# Variants of a minibinder against a HAD-superfamily hydrolase

The target is a putative hydrolase of the HAD superfamily from Flavobacteriaceae.

Target sequence: MKAKEHITDLFFDLDHTIYDFDKNSALTFHAVFSDLKLEGTQDFMTHFKPINDYYWEKYAREEITHDFLRYGRLKDTFEAIDVNVSDEHIYHIADYFIENLTNYSHVFQDAYETLDQLKSKYRLHIITNGPEKVQEKKLKNSKLEHYFETVTNSEKAGVKKPHPGIFQYALSQANADPQNSLMIGDNIKADIHGALNVGMDVIWFNEFQLENADNITEIHHLKQLLDLL

Starting minibinder sequence: MTKKERERLEALRKLLFTMKRELKKVKAILKDYKKRGPKAYGGLTYAQVKKKAFKKFKKAIKPPYKRWRKLKPYSNGYSL

A model of the two together, with the target as the first chain:
């Protein structure tokens, strides 16, 4: 058996690990673009991702407001794909996205089958940096709630991954020891290094096959967990 | 600001600069098409020229895009 025989508890990140945030975001934007009859938007997400990262960096440095971030990232993305959109439509799209993202419930390939099988052998839990109400709605609408015995978010823990406090909070809520616990997540710093620092084992969900300098056990598809656990 | 954070932000700035520069090339081609028409473009339609211009755009941004992806930590995209 390649699996960690001492492991009893699996802790999952939600976004970009189980919940396909990029796909659901793309579907949310597609729906409102269709309602507004916008054409030429097929490459929107390719441009949106790095532009959004840029705006969040500026927001974190207090150079812009959140309201400007929501407007500016859309304006710049439409410019990048050469689609003319009125400011009125941009504000409508921004509001629509916030209000409707959680209505889109796609998970990564084979997520339900994988969780079904893992639940028969392990206790399953969520550790997420997202806000409680949003993450609860994602879990409900994706029909994921029944898999997980505990759900830890940054609001409940008071801190975010990779801070040890959120992992310690999650372990306490699960009544689990770190040496019997394993974290699965996509973010090498927040999930993997964060969990290792508190004595948990890890599997890196490396969907984009980023460089694995630390020789961390990795998967590229969720179903591969069934081979390792 | 740490060395890793500085490297990541530099990769992001390079990507966005490249995207802006390459978008200017696309816009110049499309403006020229509207001015000179299909004869200047071998009889191709506006849609065909636009598609080809954005294909070149996508190819040109690919290396800095990959570098940005490689250095990008997971962050707060959850905030909508």
């Amino acid at each position: 058996m390649k699996a960690k025989e001492h492991i009893t508890d699996l802790f999952f990140d939600l976004d970009h690990t189980i919940y396909d945030f990029d796909k659901n975001s793309a579907l949310t934007f597609h729906a409102v673009f269709s309602d507004l009859k916008l054409e030429g938007t097929q490459d929107f997400m390719t441009h949106f991702k790095p532009i959004n990262d840029y705006y969040w960096e500026k927001y974190a440095r207090e150079e812009i407001t959140h309201d400007f971030l929501r407007y500016g990232r859309l304006k710049d993305t439409f410019e990048a794909i050469d689609v003319n959109v009125s400011d009125e439509h941009i504000y409508h799209i921004a509001d629509y996205f916030i209000e409707n993202l959680t209505n889109y419930s796609h998970v990564f390939q084979d997520a339900y089958e994988t969780l079904d099988q893992l639940k028969s052998k392990y206790r399953l839990h969520i550790i997420t940096n997202g806000p409680e109400k949003v993450q609860e709605k994602k879990l409900k609408n994706s029909k994921l709630e029944h898999y997980f015995e505990t759900v830890t978010n940054s609001e409940k823990a008071g801190v975010k991954k990779p801070h040890p406090g959120i992992f310690q909070y999650a372990l306490s809520q699960a009544n689990a020891d770190p040496q019997n616990s394993l974290m699965i997540g996509d973010n090498i710093k927040a999930d993997i290094h964060g969990a290792l620092n508190v004595g948990m084992d890890v599997i890196w969900f490396n969907e984009f096959q980023l460089e694995n300098a630390d020789n961390i056990t990795e998967i590229h598809h969720l179903k591969q967990l069934l081979d390792l656990l | 600001m740490t060395k890793k954070e500085r490297e990541r932000l530099e990769a992001l700035r390079k990507l966005l600069f490249t995207m802006k520069r390459e978008l200017k090339k696309v816009k110049a081609i499309l403006k020229d098409y509207k001015k000179r028409g299909p004869k200047a473009y071998g009889g191709l339609t506006y849609a065909q020229v636009k598609k080809k211009a954005f294909k070149k755009f996508k190819k040109a941004i690919k290396p800095p895009y990959k570098r940005w992806r490689k250095l990008k930590p997971y962050s707060n995209g959850y905030s909508l």

All structures and effects are computed rather than measured, with each effect drawn from a comparison of predicted interfaces.

## Binder helix 2 and the C-terminal loop

Step 1 makes the edit R69F in binder helix 2. The starting design has no reliable placement on the target, so R69 has no assignable contacts. The predicted effect is negative. With an aromatic ring replacing the charge, the placement remains uncertain and offers no structural explanation.

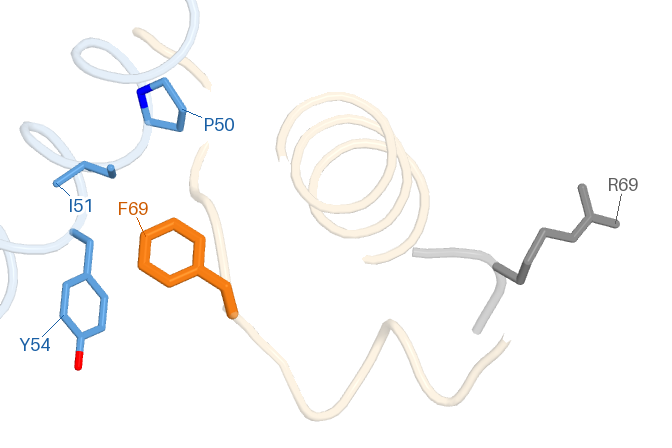
R69F near target P50, I51 and Y54, with the old binder laid onto the new pose (old side chain gray, new one orange, target residues blue). In every panel, a dashed line is a polar contact in that particular model; the discussion ignores those that don't recur across predictions.

Step 2 tests W68N at the neighboring position, whose partners are likewise unknown. The edit is predicted to impair binding. Asparagine offers far less nonpolar surface than tryptophan, which may matter, but neither complex is defined well enough to show it.

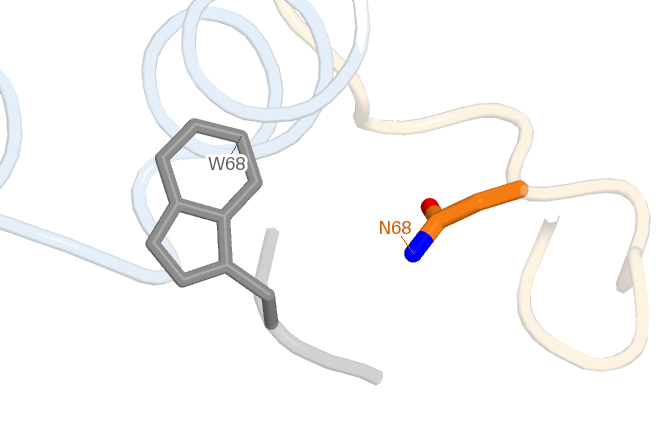
W68N, with the old binder laid onto the new pose and no target residue close enough to draw.

Step 3 combines Y65S/R69L/L80I, changing two residues of helix 2 and the end of the C-terminal loop, all without established contacts. The variant is inferior by the score. It also fails to settle on the target, and the three effects cannot be separated.

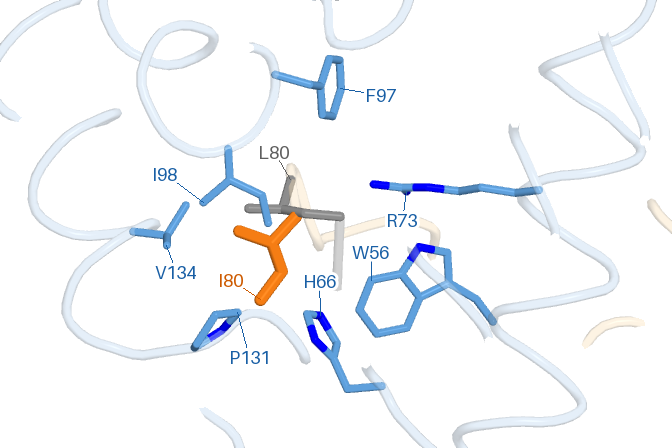
L80I among target W56, R73, F97, P131 and V134.

## Positions across both binder helices and the loop

Step 4 applies L9F/F54W/F57D to the starting design, which is still the parent sequence. L9 lies in helix 1 and both phenylalanines in helix 2, with no known partners. The combination is predicted to be deleterious. No dependable pose shows whether the larger side chains or the new charge are responsible.

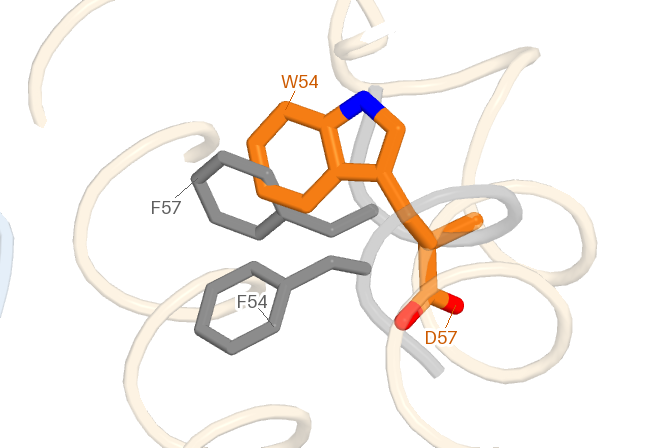
F54W and F57D, with the old binder superposed on the new pose and no target residue within drawing range.

Step 5 returns to the unplaced arginine of helix 2 with R69Y. This variant is predicted to bind more weakly, and its position on the target is unresolved. Neither aromatic replacement helps in this background.

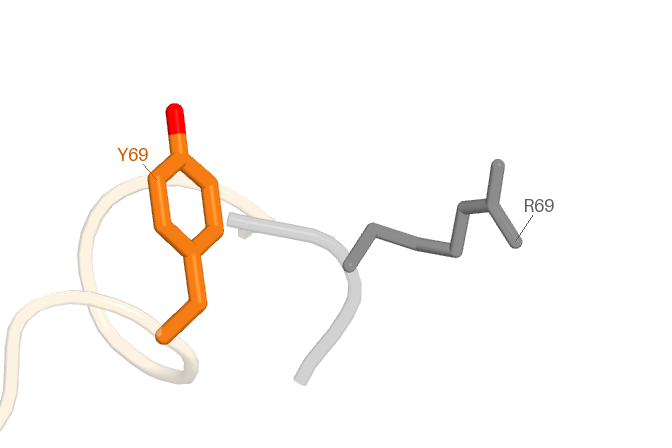
R69Y, with the old binder laid onto the new pose and no target residue near enough to show.

Step 6 introduces L9W alone, enlarging a helix 1 leucine that has no defined contacts. The edit is predicted to be neutral. W9 rests against target Y54 and E57, but this packing brings no clear advantage, and leucine is retained.

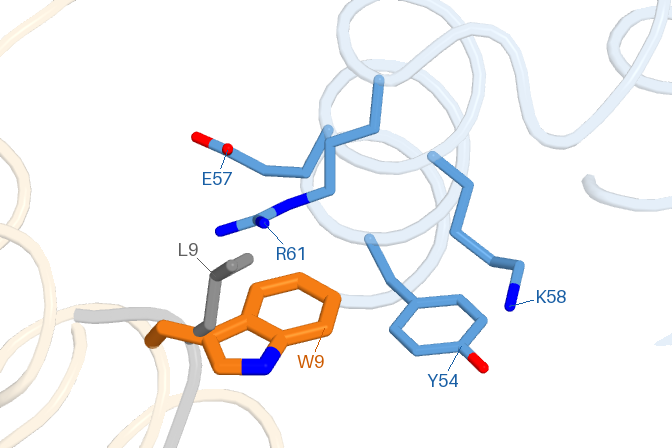
L9W beside target Y54, E57, K58 and R61.

Step 7, L9R/Y46R/Y78N, puts a charged or polar residue in each helix and in the loop, at positions with no assigned partners. The predicted effect is negative. Losing three side chains suited to packing is a possible cause, although the pose is too uncertain to confirm it.

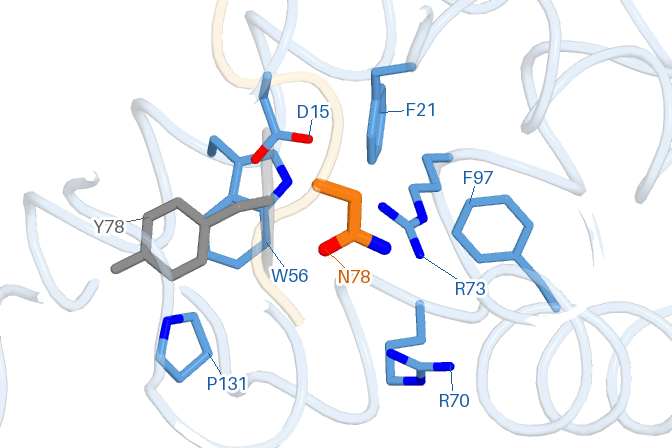
Y78N with nearby target residues, including F21, W56, R73 and F97.

Step 8 makes F54Y/F57S/N76L in helix 2 and the loop, again with no original contacts to compare. The edits are predicted to impair binding, and the complex remains poorly defined. Like step 4, this step removes binder F57, but neither isolates its role. The parent sequence is unchanged.

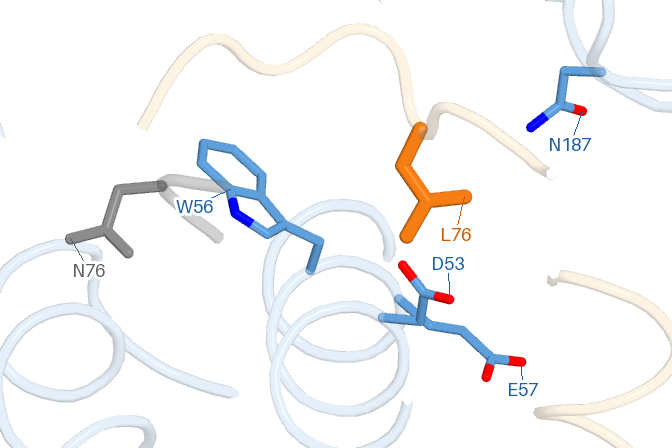
N76L near target D53, W56, E57 and N187, with the old binder overlaid on the new pose.

## The middle of binder helix 1, with sites in helix 2 and the loop

Step 9 tests L16Y in helix 1, where the leucine has no established partner. The predicted effect is large and positive, and this variant becomes the parent sequence. The binder now adopts a defined pose, with Y16 lying against target Y54 and Y55 and hydrogen bonding to target D76. Tyrosine probably suits this site because it supplies both a ring for the aromatic patch and a hydroxyl for the adjacent carboxylate.

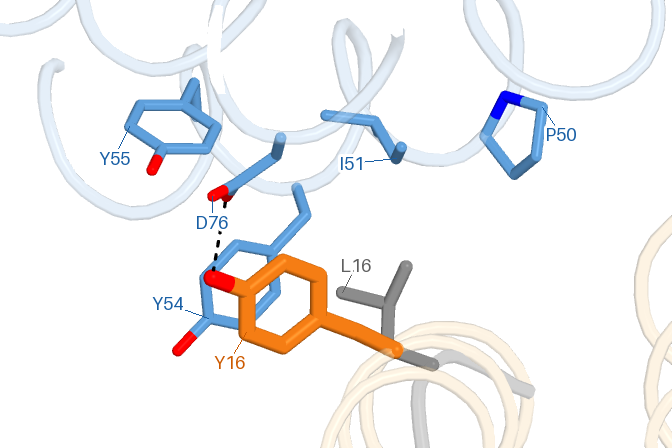
L16Y with target P50, I51, Y54, Y55 and D76.

Step 10 introduces S79Y in the loop, where the serine touches target W56. Predicted binding is essentially unchanged, so serine stays. Y79 also contacts W56 and forms a backbone hydrogen bond to it. Such a bond does not require a ring, and the larger side chain appears to add little.

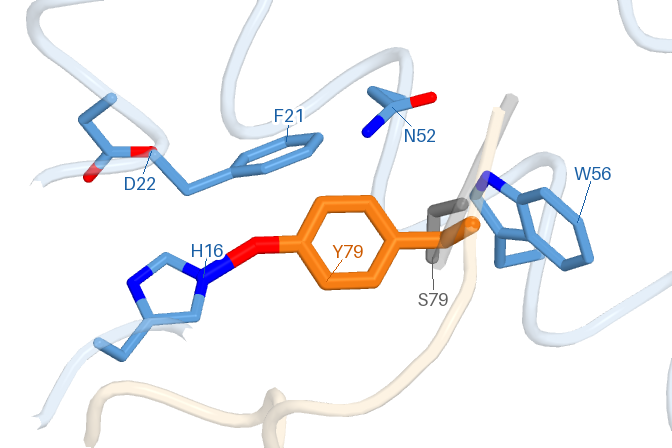
S79Y near target H16, F21, D22, N52 and W56.

Step 11 combines L12H/F17I/K58H. In helix 1, L12 sits against target P50, D53 and Y54, and F17 also meets Y54. In helix 2, K58 forms a salt bridge with target D43. The variant is predicted to bind far more weakly and is set aside. It no longer has a reliable pose, plausibly because the packing around target Y54 and a charge pair are disturbed together. No single edit can be blamed.

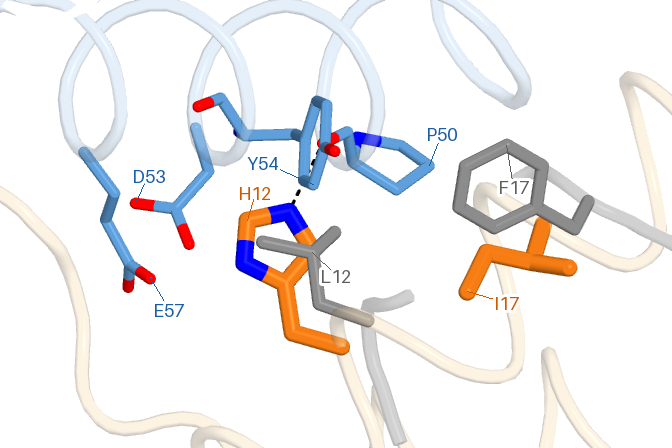
L12H and F17I beside target P50, D53, Y54 and E57.

Step 12 replaces three basic residues through R8N/R13D/K50H. In helix 1, R8 has no persistent partner and R13 lies near the like charge of target R61. K50, in helix 2, packs against target D82 and forms a salt bridge with it. The variant is inferior by the score and is not kept.

N8 still lacks a steady contact, D13 grazes target Y54, and H50 holds D82 through packing and a hydrogen bond. Elsewhere, binder F54 gains target A80 and I81, binder M19 loses target H47, and binder Y78 moves from target N129 and G130 to W56. The missing salt bridge may contribute, but its effect is not isolated.

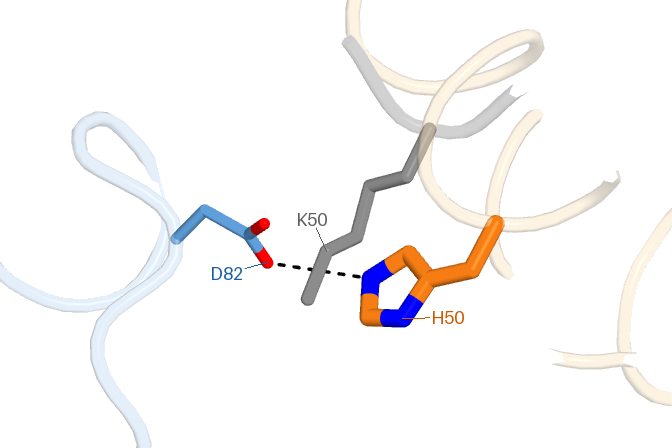
K50H next to target D82.

Step 13 makes the edit L23K in helix 1, where leucine rests on target E79 and A80. It is predicted to be strongly deleterious, and leucine is retained. K23 forms a salt bridge with target D82 and a hydrogen bond to the backbone of E79, while binder W68 gains a hydrogen bond to target D53. However, binder Y16, K50 and F57 lose their packing against target Y55, D82 and A80, respectively. The new polar contacts apparently cannot compensate, even on this acidic surface.

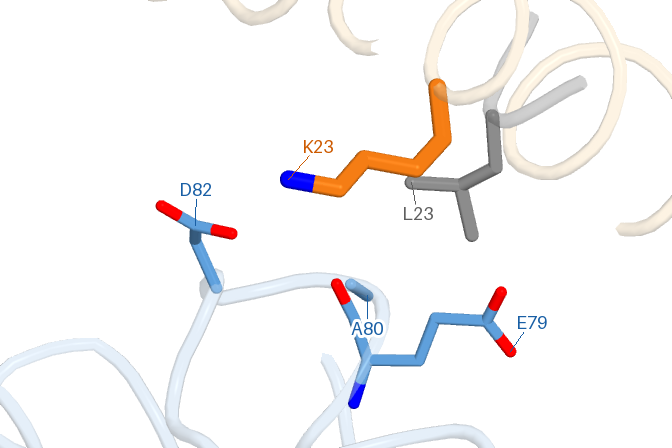
L23K with target E79, A80 and D82.

## Binder positions facing target F208, L210, E57 and R61

Step 14 reverses a charge in helix 2 with K72E, at a lysine that lies against target F208. The edit is predicted to impair binding and is not carried forward. E72 sits near target D53, so repulsion between the carboxylates is a likely cause. The loop also rearranges: binder Y74 leaves target N187 for H16 and F208, and binder S75 loses its contact with H16.

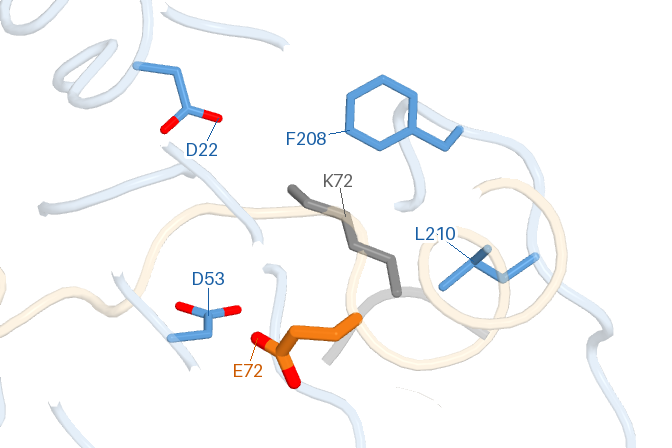
K72E among target D22, D53, F208 and L210.

Step 15 combines R8Y/R69F/L80E. R8 has no lasting contact, and R69 only brushes target L210. L80 packs against target F97 and V134 and makes a backbone hydrogen bond to target R73. The variant is predicted to bind more tightly, and all three edits join L16Y in the parent sequence.

The pose shifts. Y8 hydrogen bonds to target D53, F69 meets target F208 and L210, and E80 rests on target W56 while keeping the bond to R73. Binder P73 gains packing with target I188 and W204 and a backbone-to-backbone hydrogen bond with I188. Binder Y74, S75 and Y78 give up packing with target N187, H16 and N129, respectively. Phenylalanine seems well matched to its nonpolar partners, yet R69F alone is unfavorable in step 1. It may depend on the pose available in this background, or the other edits may supply the gain.

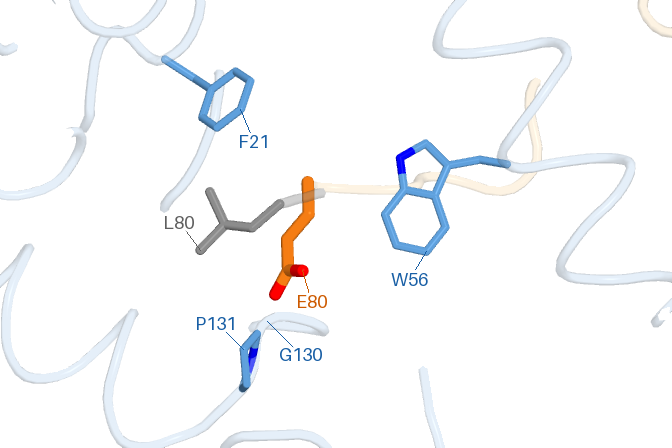
L80E near target F21, W56, G130 and P131, with the old binder laid onto the new pose.

Step 16 tests R13D alone, replacing the helix 1 arginine that lies close to target R61. The edit is predicted to be beneficial and enters the parent sequence. D13 makes only marginal contact with target Y54, and binder P73 gains a backbone-to-backbone hydrogen bond with target K189. Relief of repulsion between the arginines is the likely reason. This suggests that the loss in step 12 comes from the accompanying edits, although the parent sequences differ.

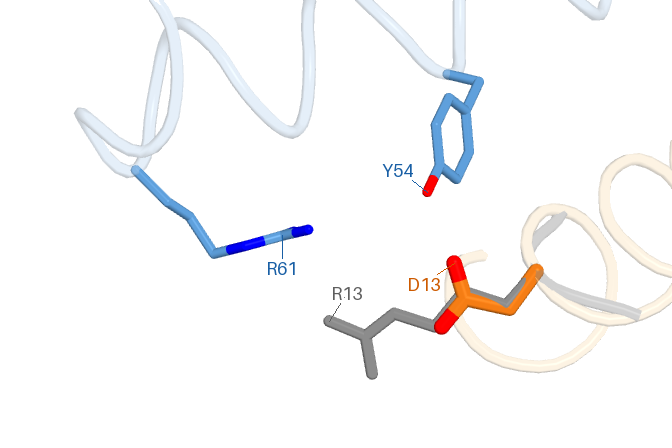
R13D beside target Y54 and R61.

Step 17 applies L9R/L23M/Y65H. In helix 1, L9 touches target E57 and L23 touches target E79. In helix 2, Y65 lies against target T46 and P50 and hydrogen bonds to the T46 backbone. The predicted effect is large and negative, so the parent sequence stands.

R9 forms a salt bridge with target E63 but presses against the positive charge of target R61. M23 still contacts E79, and H65 keeps the hydrogen bond without the packing. Binder S75 and N76 also lose hydrogen bonds to target N187 and E57, respectively. Renewed repulsion near R61 and reduced packing at position 65 are both plausible causes, but they cannot be told apart here.

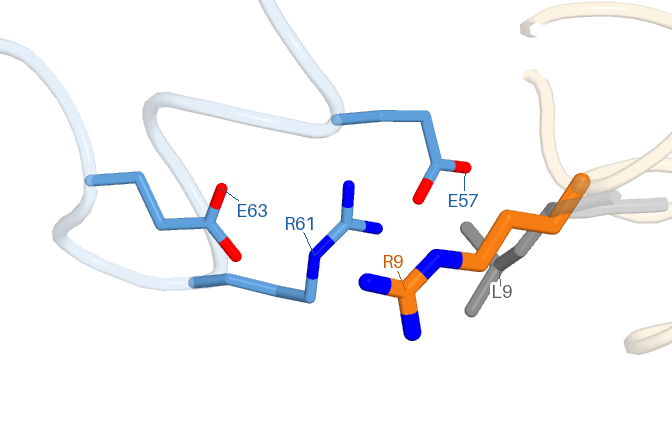
L9R with target E57, R61 and E63.

## The complete interface

The highest-ranked design is the variant from step 16, which carries R8Y/R13D/L16Y/R69F/L80E. It has a confidently modelled interface and is predicted to bind far more tightly than the starting design.

Final sequence: MTKKEREYLEALDKLYFTMKRELKKVKAILKDYKKRGPKAYGGLTYAQVKKKAFKKFKKAIKPPYKRWFKLKPYSNGYSE

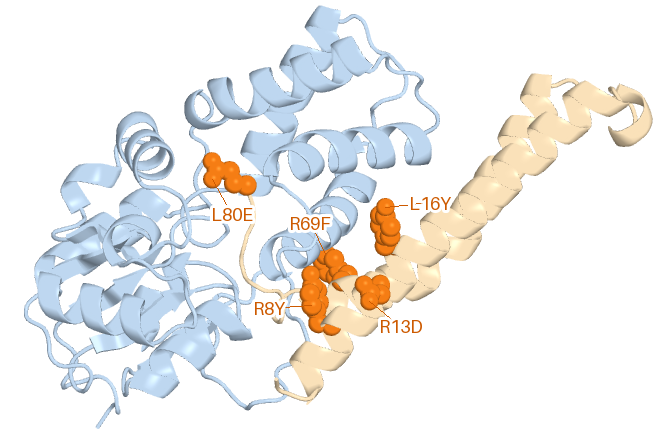
The whole final complex, with the target pale blue, the binder pale orange and the side chains that differ from the start shown as orange spheres.

The predictions favor a binder whose helix 1 covers the target surface around P50 and Y54 with nonpolar and aromatic side chains. The clearest preference is for tyrosine at position 16, which packs against target Y54 and hydrogen bonds to D76. Binder L12, L15, F17 and M19 extend this surface, although their individual contributions are untested. Single edits also favor aspartate over arginine at position 13, leucine over lysine at position 23, and lysine over glutamate at position 72.

On helix 2, the favored design presents aromatic rings, with Y65 and W68 near target P50 and F69 against target F208 and L210. Binder lysines K20, K27, K50 and K58 pair with target D76, E79, D82 and D43, respectively. The C-terminal loop adds backbone hydrogen bonds, notably from P73 to target I188 and K189. Binder Y8, F69 and E80 are supported only as a set.

The predictions argue against positive charge near target R61, negative charge near target D53, and trading established packing for a new salt bridge. Extra aromatic bulk at binder positions 9 and 79 brings no predicted benefit in the backgrounds tested.